# Designing a minibinder for heat shock factor binding 1

The starting design is a 73-residue minibinder whose two helices lie along a helical stretch of its target, heat shock factor binding 1 from Penicillium. Every structure and binding outcome here comes from computational prediction, not measurement.

Target sequence: MPEDSSPAKTSAEESLLSQPNSDAQGQLTAAVDELLDQLQGKFENVSKEMFGKLDDMTRRLDELEAALSAAKNDASATPPQ

Starting design: NSKIKELQEDTKILKQSVKAAQKLLKKLLKRSKKKKSDEDIAILLSALLSFFIIEFKIFKIDKRIDKIVKELN

Binder helix 1 runs from L7, against target M57 and L61, to L28, against target L39 and F43. Helix 2 returns alongside, placing I54 on target M50 and F51, and pairing R64 with target D62 and E65.

Each design is made from, and compared with, the incumbent, the best design so far. Residues belong to the binder unless marked as the target's.

## The central hydrophobic face and its flanks

What do A21P in helix 1 and L72K in helix 2 do?

Result: The pair is predicted to be tolerated, and the incumbent stays. Position 21 loses target F43, position 72 loses its faint contact with target L68, and the binder sits differently, perhaps because proline distorts helices.

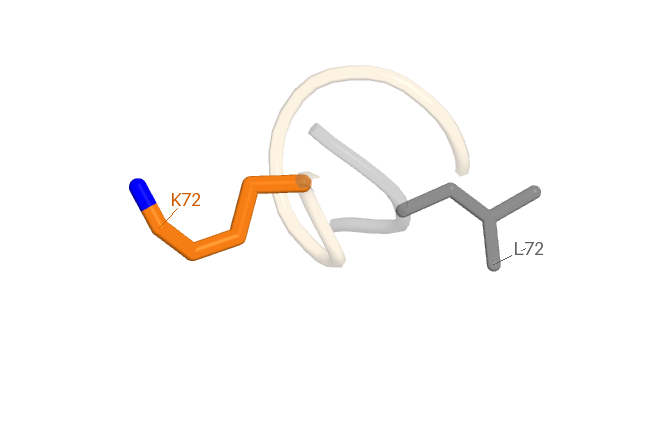
L72K, with the old binder overlaid on the new pose, shows the old side chain in gray and the new in orange; target residues, blue in close-ups, are too distant to appear. In every panel, a dashed line is a polar contact in that particular model; the text counts only contacts that most of the models share.

How does helix 2 take I43M, F51V, I53M and I54V?

Result: This design comes out level in the prediction and is not kept. M43 still meets target Q40, but M53 leaves target F51. The smaller valines reach less: V51 retains only target F43, and V54 loses target S47. The binder shifts, shedding some helix 1 contacts too.

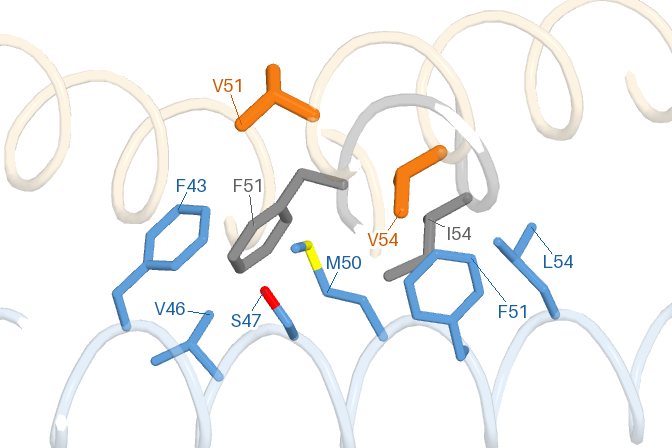
I54V and F51V beside target F43, S47, M50, F51 and L54.

What follows from L7M, D10N, S17T and F51K?

Result: The set is predicted to be damaging, leaving no reliable placement. D10N removes the charge that pairs with target R60, while F51K puts a charge where a ring covers target F43, V46 and M50. Either could be responsible.

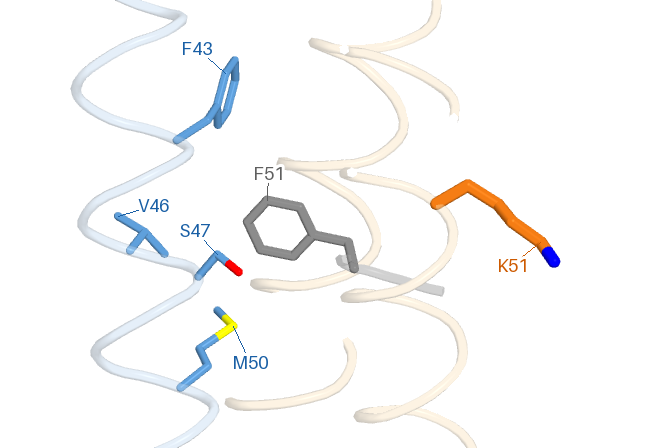
F51K, overlaid on the earlier pose, near target F43, V46, S47 and M50.

How do L7M, L25K and I68V fare?

Result: They come out behind in the prediction, with the binder's position uncertain. In the incumbent, L7 meets target M57 and L61, L25 meets target F43, and I68 meets target L68. Lysine may suit the phenylalanine poorly, but its effect is not isolated.

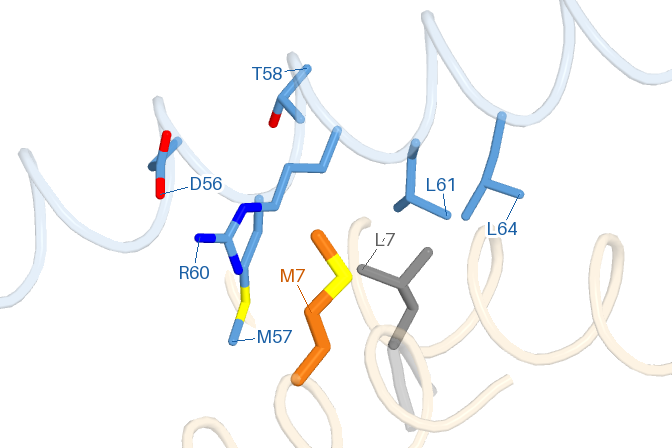
L7M among target M57, R60, L61 and L64.

## Along the length of the target helix

What happens with E71Q, near the end of helix 2?

Result: The mutation is predicted to be tolerated, without displacing the incumbent. E71 rests against target L68, whereas Q71 only grazes target L68 and K72. Far away, K35 gains a salt bridge to target D33. The charge at position 71 seems dispensable.

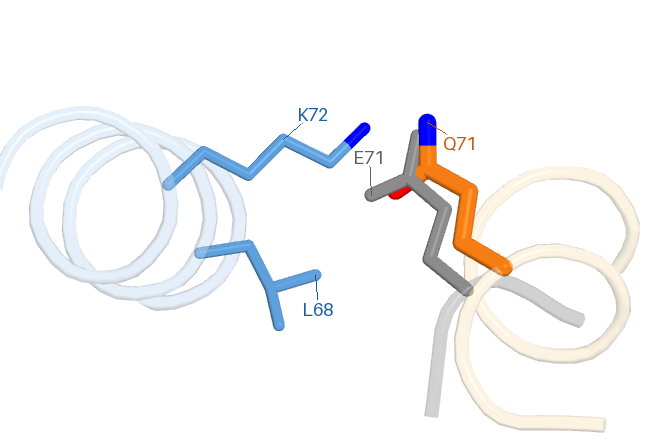
E71Q beside target L68 and K72.

What about S17F, I54K and K57I together?

Result: In the prediction they come out behind, and no dependable pose emerges. The incumbent's I54 nestles among target M50, F51 and L54, where burying lysine is probably costly. The added ring near target M50 and the branched residue at position 57 may also contribute.

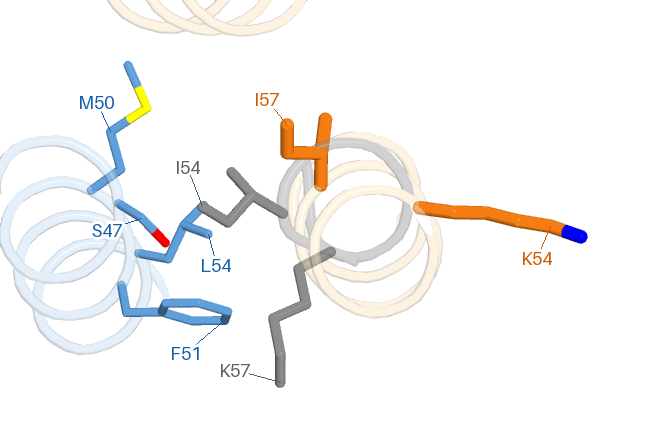
I54K and K57I, overlaid on the earlier pose, with target S47, M50, F51 and L54.

What does L24Y do alone?

Result: This single helix 1 mutation is predicted to be damaging. L24 lies against target F43, but with tyrosine the binder cannot be placed with confidence. A larger, rigid ring with a polar hydroxyl may fit poorly here.

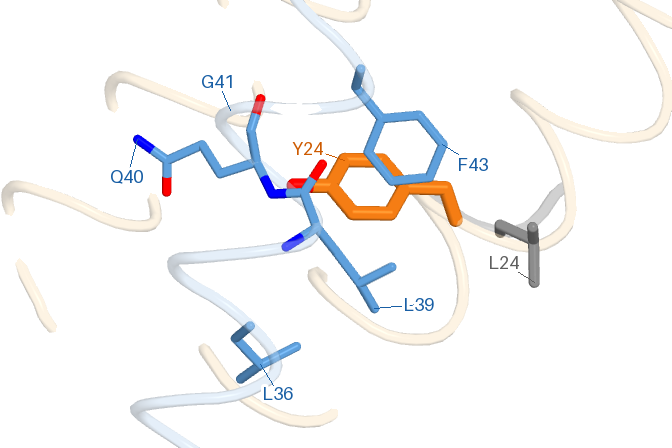
L24Y, overlaid on the earlier pose, near target L36, L39, Q40 and F43.

How does the binder respond to L28M, K36R, I53F and I61F?

Result: It comes out behind in the prediction, its placement unresolved. The original residues contact target L39 and F43 (L28), target D37 (loop residue K36), target F51 (I53) and target L61 (I61). The new rings might crowd helix 2, though no mutation can be singled out.

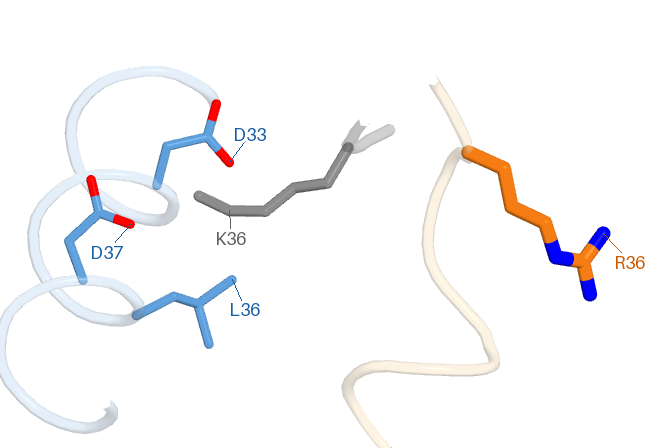
K36R, overlaid on the earlier pose, near target D33, L36 and D37.

What comes of L7W, V18F, L44Q and I54V?

Result: The combination is predicted to be damaging and yields no trustworthy pose, so the starting design remains the incumbent. Rings replace aliphatic side chains facing target M57 (L7) and target M50 (V18), while helix 2 loses hydrophobic surface near target Q40 and F51. Crowding and lost packing are both plausible.

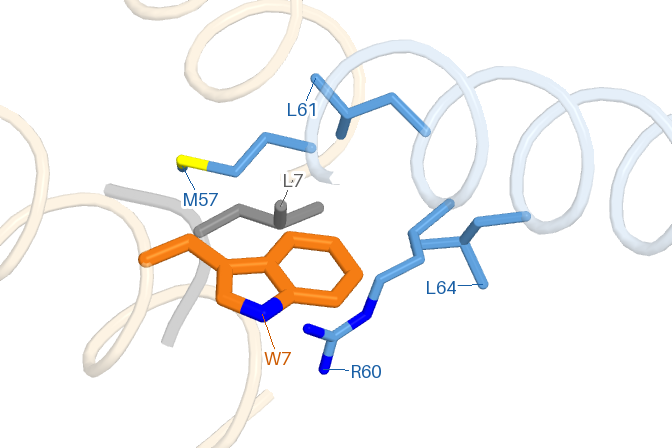
L7W among target M57, R60, L61 and L64.

## Around target F43 and M50

What is the effect of T11D, A21L and S50T?

Result: This design comes out ahead in the prediction and becomes the incumbent. Where alanine reaches only target F43, L21 also covers target V46, S47 and M50. On helix 2, T50 settles against target F43 and F51, while position 11 still only brushes target M57. F51 gives up target F43 and V46. Better filling of this hydrophobic face probably helps, but the credit belongs to the set.

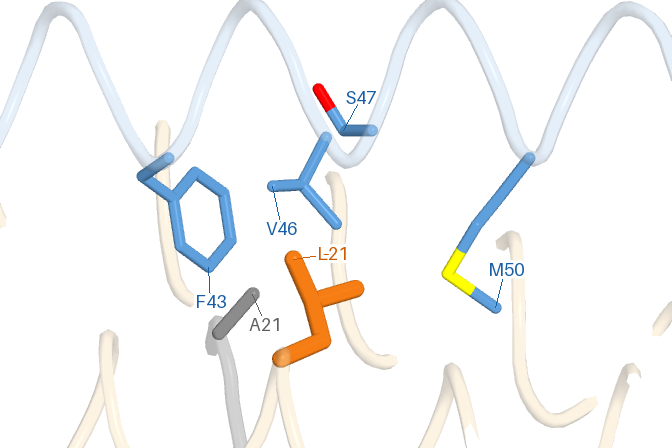
A21L with target F43, V46, S47 and M50.

Where do L28I and K57R lead?

Result: The pair is predicted to be advantageous and is carried forward. I28 keeps target L39 and F43 but drops target Q40. R57 keeps target L54 and trades contact with target F51 for a salt bridge to target D55. Arginine's reach may explain the gain, although it is not tested separately.

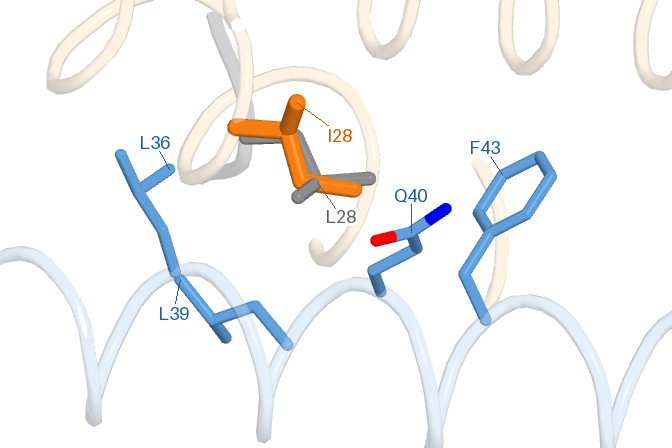
L28I beside target L36, L39, Q40 and F43.

What does V18S do in the middle of helix 1?

Result: Serine comes out ahead in the prediction and is kept. Valine presses against target M50, whereas serine hardly reaches it; elsewhere, I28 picks up target Q40. These contacts do not clearly explain the gain.

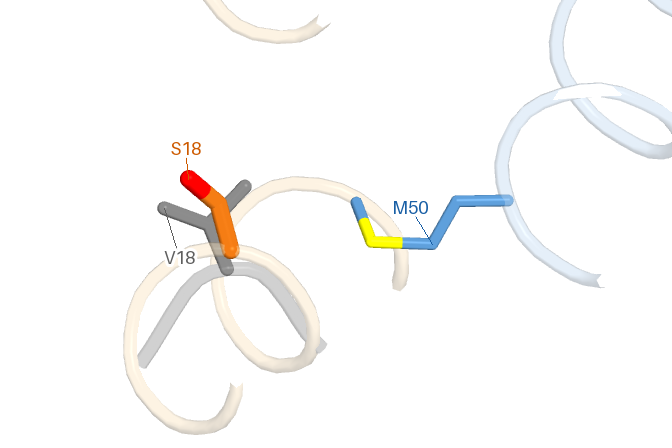
V18S next to target M50.

## The two ends of the interface

How do I4L, L24I, R31L and D40A fare?

Result: Together they are predicted to be advantageous, giving a new incumbent. I24 adds target L39 while retaining target K42 and F43. R31 lies on target L35 and L39, and L31 on target L35 and L36. A40 skims target L36, which I43 now contacts too. Better hydrophobic coverage may outweigh position 4 losing target L64 and D10 approaching the like charge of target D56.

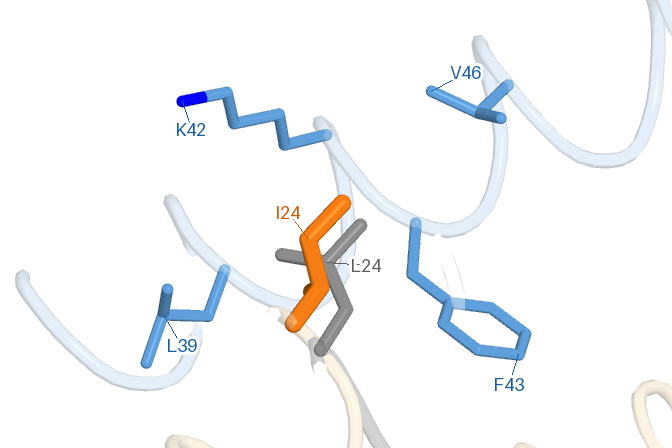
L24I among target L39, K42, F43 and V46.

What changes with K35H, S37T and I61V?

Result: The design comes out level in the prediction, so the incumbent stays. H35 loses the salt bridge to target D33 but adds target T29, and loop position 37 still has no lasting contact. V61 loses target M57 while retaining target L54 and L61. New contacts elsewhere with target K53 and L54 may compensate.

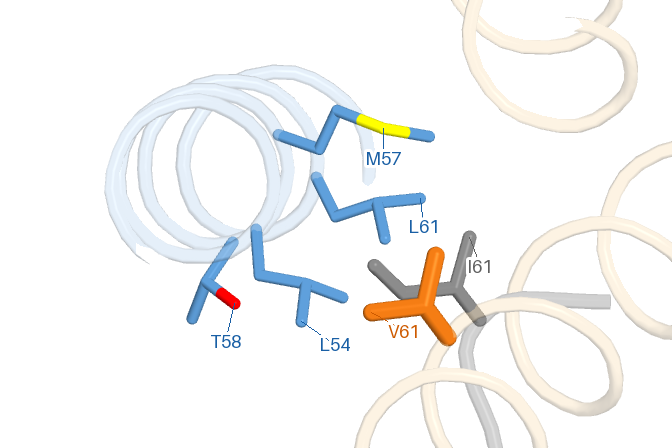
I61V with target L54, M57, T58 and L61.

What about L25Q, K35L, A40I and I43W?

Result: They are predicted to be severely damaging. Q25 sets a polar amide against target F43, L35 forfeits the salt bridge to target D33, and I40 makes only glancing contacts. W43 leaves target L36, reaches target F43 and hydrogen-bonds to target E44. Meanwhile I28 and T50 lose target F43, suggesting that the bulky indole displaces them, though its role is not isolated.

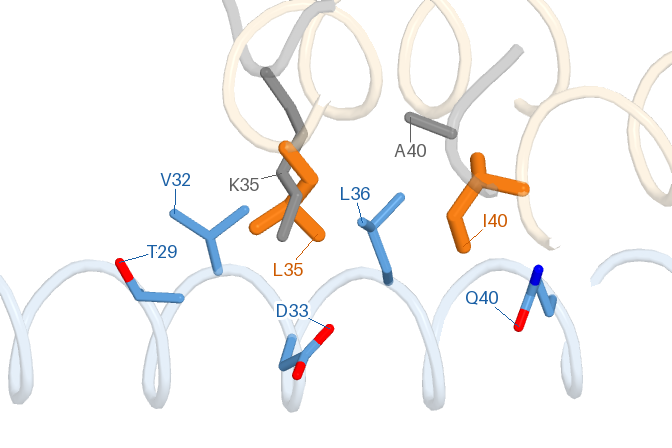
K35L and A40I near target V32, D33, L36 and Q40.

What does reversing a charge with K3E do?

Result: The reversal is predicted to be tolerated but is not kept. In the incumbent, K3 has no stable target contact, while E3 forms a salt bridge with target R60. D10 moves clear of target D56, but L21 loses target M50. A new salt bridge need not bring a net gain.

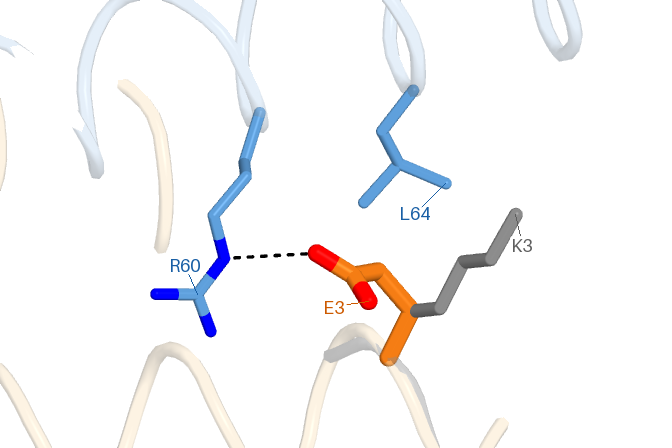
K3E near target R60 and L64.

## What this target wants from a binder

The best design carries I4L, T11D, V18S, A21L, L24I, L28I, R31L, D40A, S50T and K57R. It comes out far ahead of the start in the prediction, with a confidently modelled interface.

Final design: NSKLKELQEDDKILKQSSKALQKILKKILKLSKKKKSDEAIAILLSALLTFFIIEFRIFKIDKRIDKIVKELN

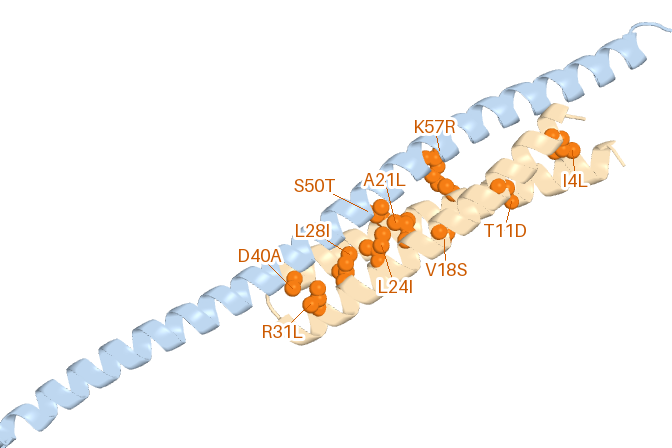
The whole final complex, with the target pale blue, the binder pale orange and side chains that differ from the start as orange spheres.

The predictions favor medium-sized aliphatic side chains along the target's hydrophobic stripe. L21, I24, L25 and I28 surround target F43, while T50, I53 and I54 cover target F51. L31 and I43 hold target L36 at one end, and L7, I61 and I65 hold target L61 at the other. Beside target M50, position 18 does better with serine than valine.

Complementary charges line the edges: D10 with target K53 and R60, R57 with target D55, and R64 with target D62 and E65. The bridge from K35 to target D33 appears replaceable.

The predictions disfavor tyrosine at position 24. Less certainly, because these mutations come in groups, they also argue against lysine at positions 25, 51 and 54, and against adding large aromatic rings where aliphatic side chains already fit.